Scientist: The starting design is a 72-residue minibinder against an HU domain-containing protein from Bacteroidales.

Target: MIEFQVRSKKMTIGKNKGKTVYYAYPKAKQNLTNKMVIDRIVRETSLSAGDVSNALISLGAIVRDALLMGASVDLADLGSFRVMVTSKMIENEIDVCAETLKRPKIVFTPKQQMREAAKNVELSVDNPKRKKKKEEGKQPGGGGTQHP

Starting binder: DSESRYLRRKIDSAMRRYERARRRGKSNAAMLLLALAEAYRRKYGEVNRQDVVLVVREDGDRVTWRLEVRRN

This is the structural model for those sequences.
């Protein structure tokens, strides 16, 4: 679950200049540390912690070396890495050369199961003012209620 | 020497486990085991002062491998 809190911002430019606007901002995140990941792999496999650590270091080097060569890298159920290079649009064909290429970018393409996990994450916004307004709105609709 | 033989045994063990994981369809474990074999191959090359490559051949579920000294 990802929990959000309400934050405010006073706009200094644009059509909302001078207005206070509101948005949801993530609360503190839970993090799986590298050690926690290694410890879980050790528990779920026959590999030692040293073996797991060495494998992960080697995997990082393999990915980096492959990216340097412009190759895509298949990381099994995680997805794949590749380098993407796009081109400027050039009016004259004879001017197309290496200098027309844009800065290379790393692209990671998650496998479907990773995308589905992210789509299904539970989201909640902690807004005390919305709770209070909902409770007031549940009172009987006879707005002329007279106190004794 | 003894360190060189130890590293060779670790490479062979990782590669046998890689074949087993691959045969069982355990792609994530197989990926980690192949990376582990490569880590030991790199150390083996350092200890022997040789430019060594781990050559892997896959034929269906069968995996064979050897260490080759790279020539310039």
């Amino acid at each position: 679950m990802i929990e959000f809190q309400v934050r405010s911002k006073k706009m200094t430019i644009g059509k909302n200049k001078g207005k206070t606007v509101y948005y949801a901002y993530p609360k503190a995140k839970q993090n799986l540390t590298n050690k926690m990941v290694i410890d879980r792999i050790v528990r779920e496999t026959s590999l030692s912690a040293g073996d797991v650590s060495n494998a992960l270091i080697s995997l990082g080097a393999i990915v980096r070396d492959a990216l340097l060569m412009g190759a895509s890298v298949d990381l099994a159920d995680l997805g794949s890495f590749r380098v993407m290079v796009t081109s400027k649009m050039i009016e004259n064909e004879i001017d197309v050369c290496a200098e027309t290429l844009k800065r290379p970018k790393i692209v990671f393409t998650p496998k479907q199961q990773m995308r589905e996990a992210a789509k299904n994450v539970e989201l909640s916004v902690d807004n005390p003012k919305r709770k209070k307004k909902k409770e007031e709105g549940k009172q009987p609709g006879g707005g002329g209620t007279q106190h004794p | 020497d003894s360190e060189s033989r130890y590293l060779r045994r670790k490479i062979d063990s990782a590669m046998r486990r890689y074949e087993r994981a691959r045969r069982r369809g355990k792609s994530n474990a197989a990926m980690l085991l192949l990376a582990l074999a490569e880590a030991y191959r790199r150390k083996y090359g350092e200890v022997n002062r040789q430019d060594v490559v781990l050559v892997v051949r896959e034929d269906g579920d069968r995996v064979t491998w050897r260490l080759e000294v790279r020539r310039n």

How does it sit?

Colleague: Mainly through its second helix, which lies against a partly helical patch of the target, while binder R17 reaches target S46 from the first helix. Every structure and effect on binding here is computed, not measured.

Scientist: Take L36→F/Y40→Q. Binder L36 packs against target D51, and Y40 hydrogen-bonds to it.

Colleague: That is predicted to impair binding severely, leaving no reliable pose. Phenylalanine may crowd D51, or glutamine may fall short of it.

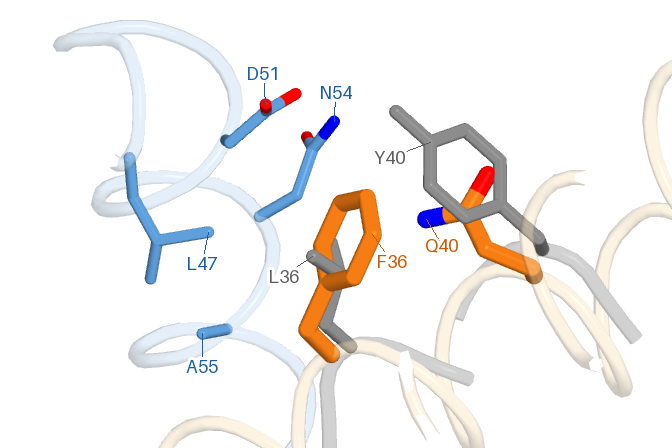
L36→F/Y40→Q near target D51 and N54, with old side chains gray, new ones orange and target residues blue. The close-ups each come from a single predicted structure, whose polar contacts are dashed; the text follows the consensus of the predictions, so the two can differ.

Scientist: And R17→I/A35→S/L36→Y/E38→Q? The original residues respectively touch target S46; A55, S58 and L59; D51; and I62.

Colleague: The modelled interaction gets much weaker, and the placement is uncertain. Isoleucine cannot make arginine's side-chain hydrogen bonds, though any of the four substitutions could contribute.

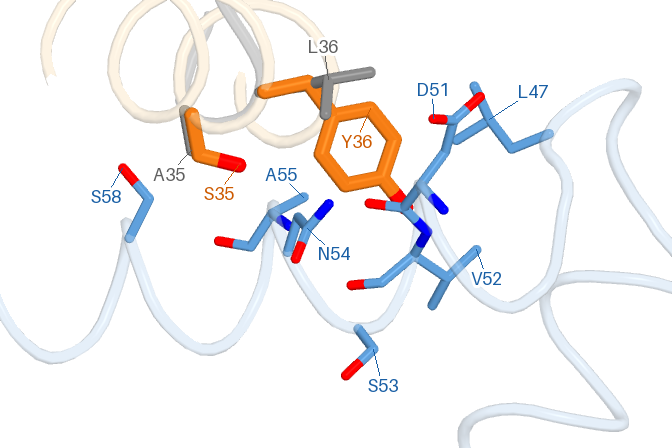
L36→Y/A35→S, overlaid on the baseline pose, near target D51, A55 and S58.

Scientist: What about N28→Y/M31→I/L33→V/A35→L? N28 hydrogen-bonds to target D77, M31 rests on L59, L75 and A76, L33 grazes L47, and A35 nestles against A55 and L59.

Colleague: It is a far poorer predicted binder, with no dependable arrangement. Alanine lets helices approach closely, so leucine might wedge them apart.

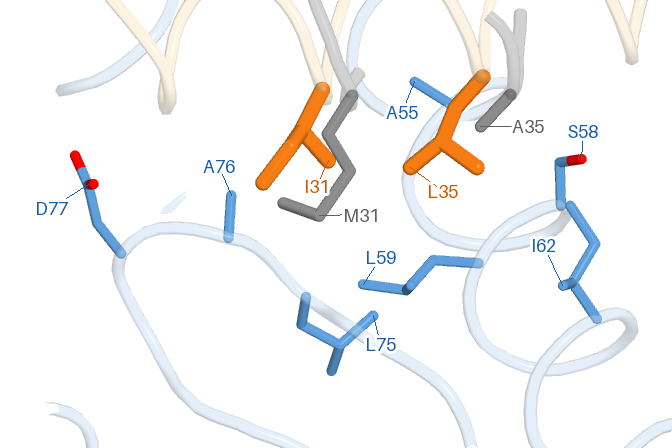
M31→I/A35→L beside target A55, L59 and L75.

Scientist: Next is L36→F/E38→W, where the leucine meets target D51 and the glutamate lies against I62.

Colleague: Predicted binding diminishes sharply, and the binder finds no clear position. Tryptophan could suit a hydrophobic neighbour like I62, but two new aromatic side chains may not fit.

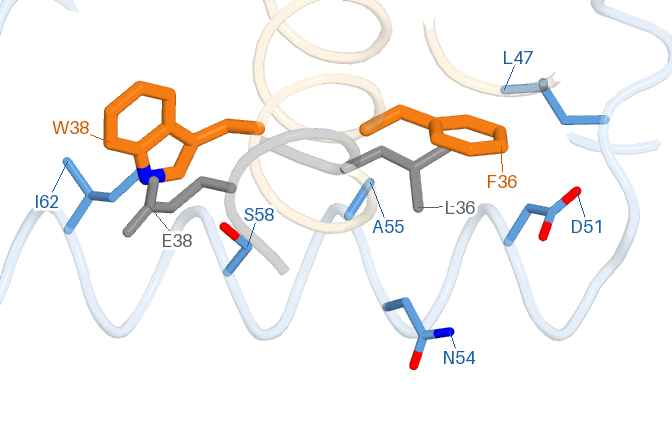
L36→F/E38→W near target D51 and I62.

Scientist: Does L36→Y/E38→W differ, at those same contacts with target D51 and I62?

Colleague: It too is predicted to impair binding heavily. The pose remains unresolved, so a hydroxyl that could bond to D51 brings no evident rescue.

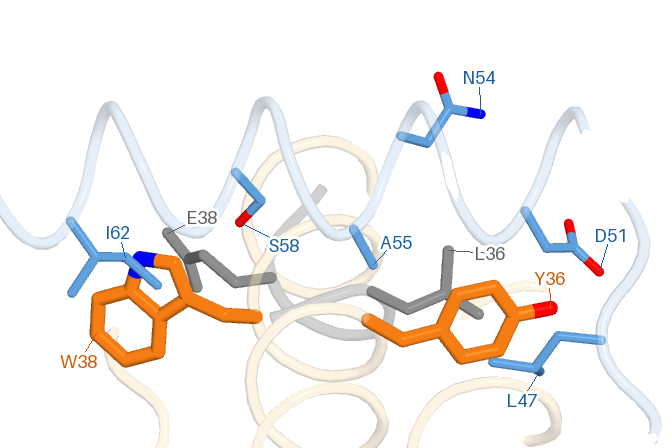
L36→Y/E38→W near target D51 and I62.

Scientist: Consider R17→P/A35→E/E38→M/R42→Y. R17 bonds to target S46, A35 meets A55 and L59, E38 touches I62, and R42 brushes A61 and D65.

Colleague: The modelled interaction is far weaker, without a trustworthy pose. Proline may disrupt the first helix, and glutamate at 35 would put charge against a nonpolar surface.

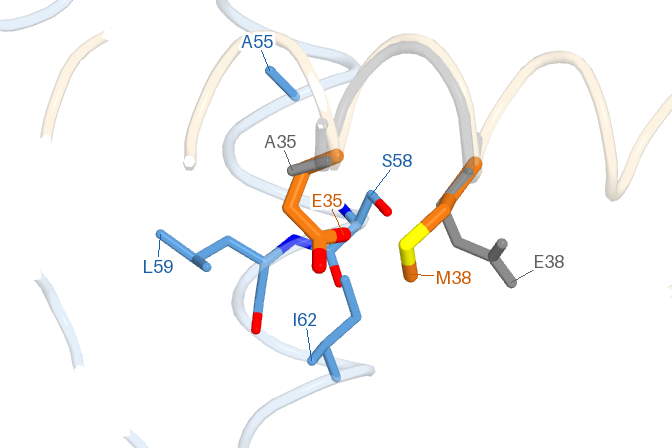
A35→E/E38→M, overlaid on the baseline pose, by target A55, L59 and I62.

Scientist: How does R17→N/A35→Y fare? The arginine bonds to target S46, and the alanine sits on A55 and L59.

Colleague: It makes a much poorer predicted binder, with doubtful docking. Asparagine may be too short to reach, and tyrosine too large for the alanine's space.

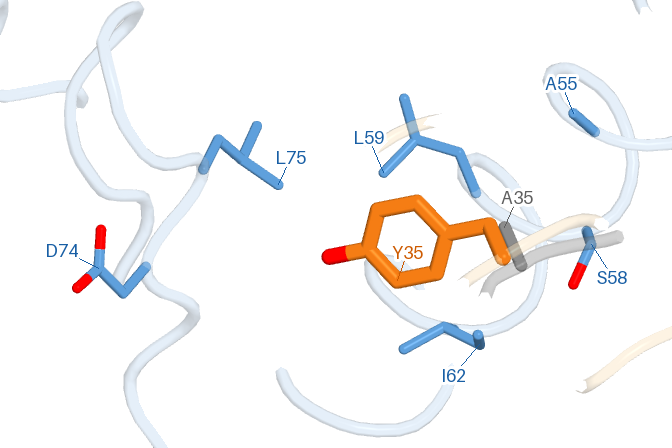
A35→Y beside target A55, S58 and L59.

Scientist: Now N28→K/M31→Y/L32→M/L36→I. These positions touch target D77; L59, L75 and A76; I41 and A55; and D51.

Colleague: This step is predicted to diminish binding greatly, and no convincing complex emerges. Lysine could pair with D77, but reshaping three packing residues may outweigh any benefit.

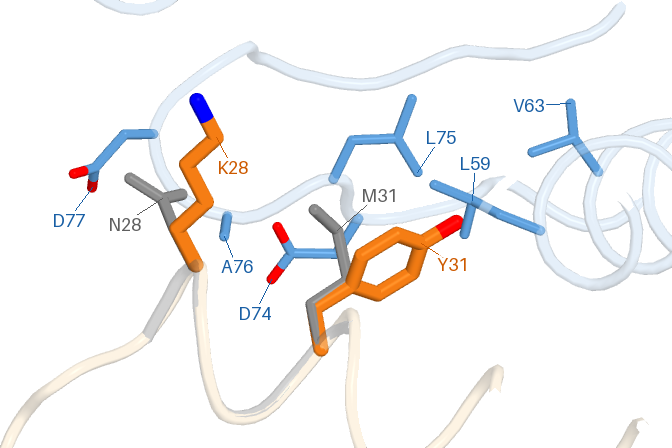
M31→Y/N28→K, overlaid on the baseline pose, near target L59, L75 and D77.

Scientist: And R17→Y/S27→T/L33→D/E38→V? R17 bonds to target S46, S27 and L33 skim A76 and L47, and E38 contacts I62.

Colleague: The modelled interaction weakens drastically, leaving the orientation unsettled. Aspartate is an unlikely partner for L47, and threonine, aspartate and valine all tend to favor helices only weakly.

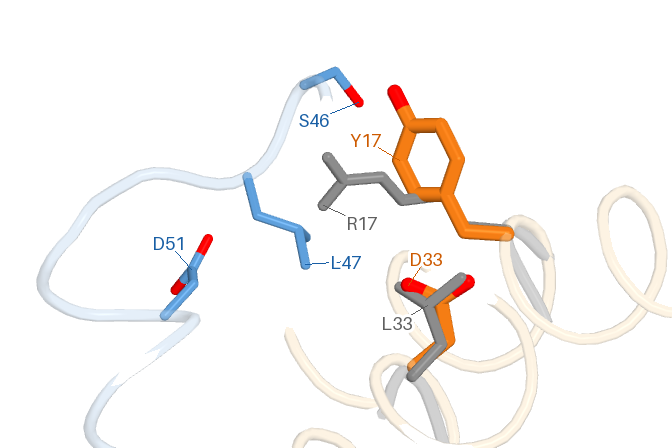
R17→Y/L33→D, overlaid on the baseline pose, near target S46, L47 and D51.

Scientist: What of N28→V/M31→Q? N28 hydrogen-bonds to target D77, including its backbone, and M31 covers L59, L75 and A76.

Colleague: Binding is predicted to be badly impaired, with no firm pose. The chemistry looks reversed: a nonpolar group faces the aspartate, and a polar amide faces the hydrophobic patch.

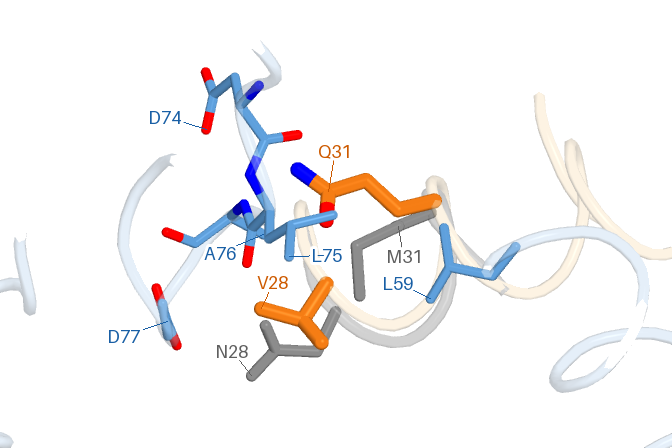
M31→Q/N28→V, overlaid on the baseline pose, near target L59, L75 and D77.

Scientist: Then R17→L/N28→I, replacing the hydrogen-bond partners of target S46 and D77?

Colleague: That is a far poorer predicted binder, and its placement is unreliable. Neither new side chain can hydrogen-bond, so two polar anchors are probably lost together.

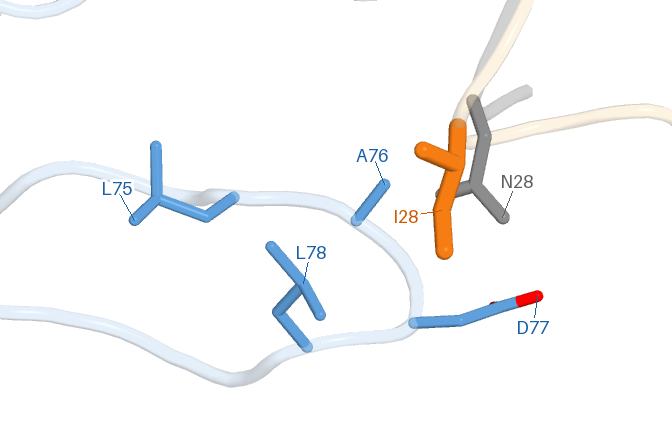
N28→I near target A76 and D77.

Scientist: Suppose R17→Y/L36→R, where R17 bonds to target S46 and L36 leans on D51.

Colleague: Predicted binding falls steeply, and the pose is ambiguous. Arginine beside D51 looks attractive, but perhaps its geometry is unsuitable or losing R17 costs more.

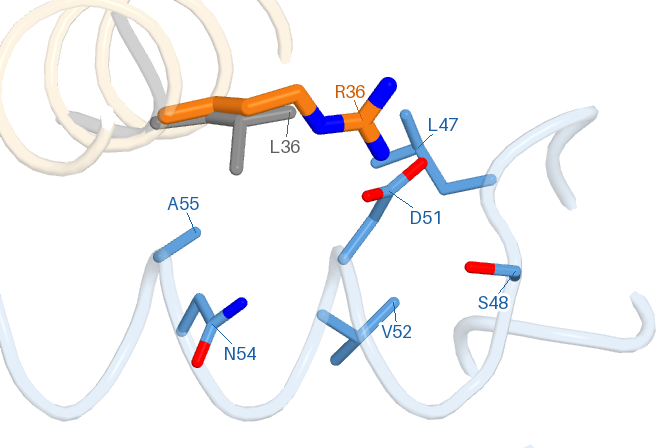
L36→R, overlaid on the baseline pose, near target L47 and D51.

Scientist: What about R17→N/A35→L/A39→I/Y40→N? R17 and Y40 bond to target S46 and D51, A35 meets A55 and L59, and A39 lightly touches N54 and S58.

Colleague: The modelled interaction gets much weaker, with no credible docking. Crowding at 35 is again plausible, although the substitutions cannot be separated.

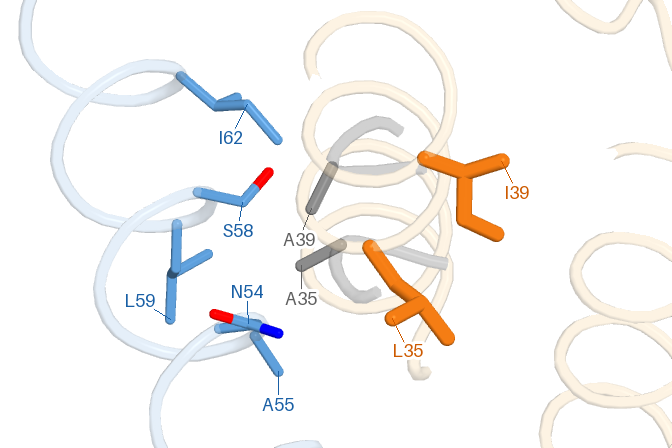
A35→L/A39→I, overlaid on the baseline pose, by target N54, A55 and S58.

Scientist: And Y40→A/R42→Q? Y40 bonds to target D51, while R42 just reaches A61 and D65.

Colleague: They are predicted to impair binding strongly, with no secure pose. Losing a hydrogen bond and a positive charge near acidic D65 might matter, but such sparse contacts hardly explain the size. The starting design remains the baseline.

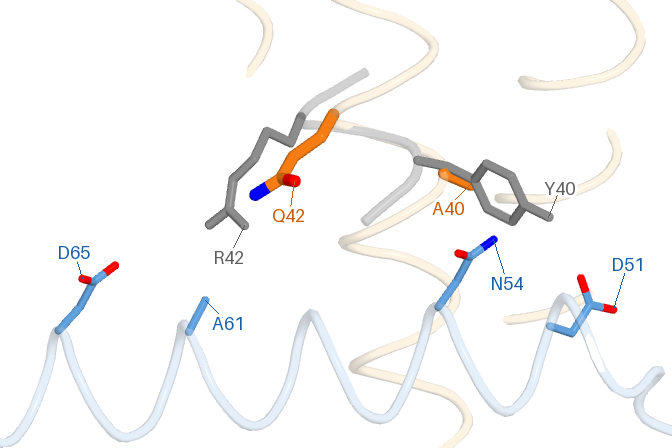
R42→Q/Y40→A near target D51, A61 and D65.

Scientist: Next, A29→E/T64→S. Neither binder residue, in the second helix and second strand respectively, steadily touches the target.

Colleague: This step is predicted to improve binding and becomes the baseline. E29 packs against target T45 and L47 and hydrogen-bonds to S46, including its backbone. Binder R17 gains a salt bridge with D51, while Y40 loses its bond there. S64 makes no steady contact, so glutamate reaching the loop is the likelier cause, though it isn't tested alone.

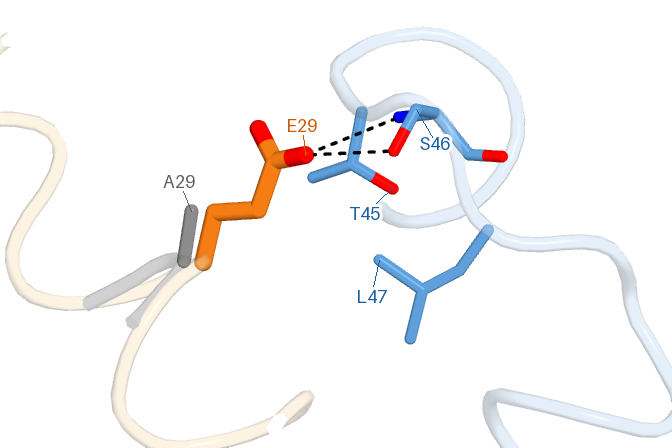
A29→E beside target T45, S46 and L47.

Scientist: On that baseline, what does D1→S/M15→V/S27→A/A39→H do? D1 and M15 have no steady target contact, and S27 grazes A76 and D77. A39 now packs against N54, with a backbone hydrogen bond to S58.

Colleague: The modelled interaction gets stronger, and all four carry forward. H39 and A27 keep their predecessors' contacts, while S1 and V15 have no steady ones, so contacts don't explain the gain. Histidine might cover N54 more fully, or alanine might steady the helix.

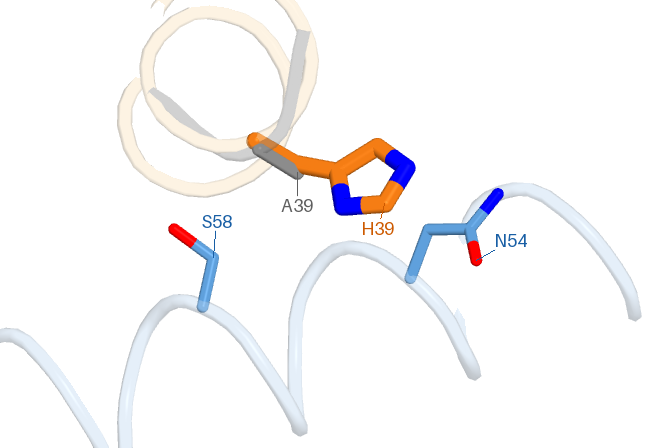
A39→H beside target N54 and S58.

Scientist: Which design is best overall?

Colleague: The one carrying D1→S/M15→V/S27→A/A29→E/A39→H/T64→S. It is a far better predicted binder than the start, with a confidently modelled interface.

Final binder: SSESRYLRRKIDSAVRRYERARRRGKANEAMLLLALAEHYRRKYGEVNRQDVVLVVREDGDRVSWRLEVRRN

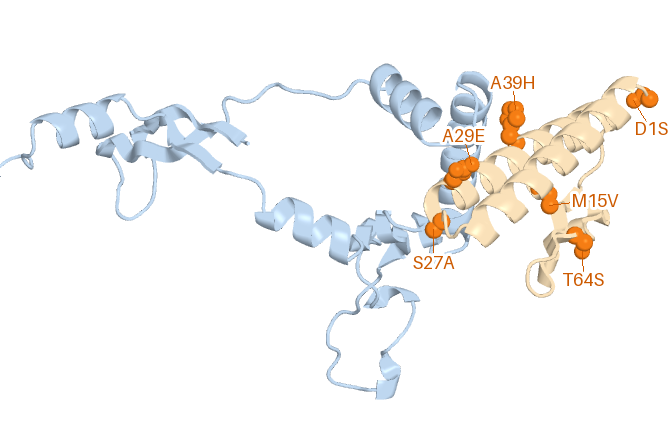
The final complex, with the target pale blue, the binder pale orange and side chains that differ from the start as orange spheres.

Scientist: So what does this target want?

Colleague: The predictions favor a helix with a nonpolar centre: binder M31 on target L59, L75 and A76, L32 on I41 and A55, and a small A35 against A55 and L59. Around it, binder L33 packs against target L47, L36 against D51, E38 against I62, and H39 against N54.

They also favor polar anchors: an amide at binder 28 for target D77, glutamate at 29 for the S46 loop, and arginine at 17 for the S46 backbone and D51. The hydrogen bond from binder Y40 appears dispensable in that arrangement.

They disfavor enlarging binder 35, placing aromatics at 36, making 31 polar, or stripping the hydrogen-bonding groups from 17 and 28. Each warning rests on combined substitutions, so none is established individually. The predicted gains come from keeping the central packing and altering its surroundings.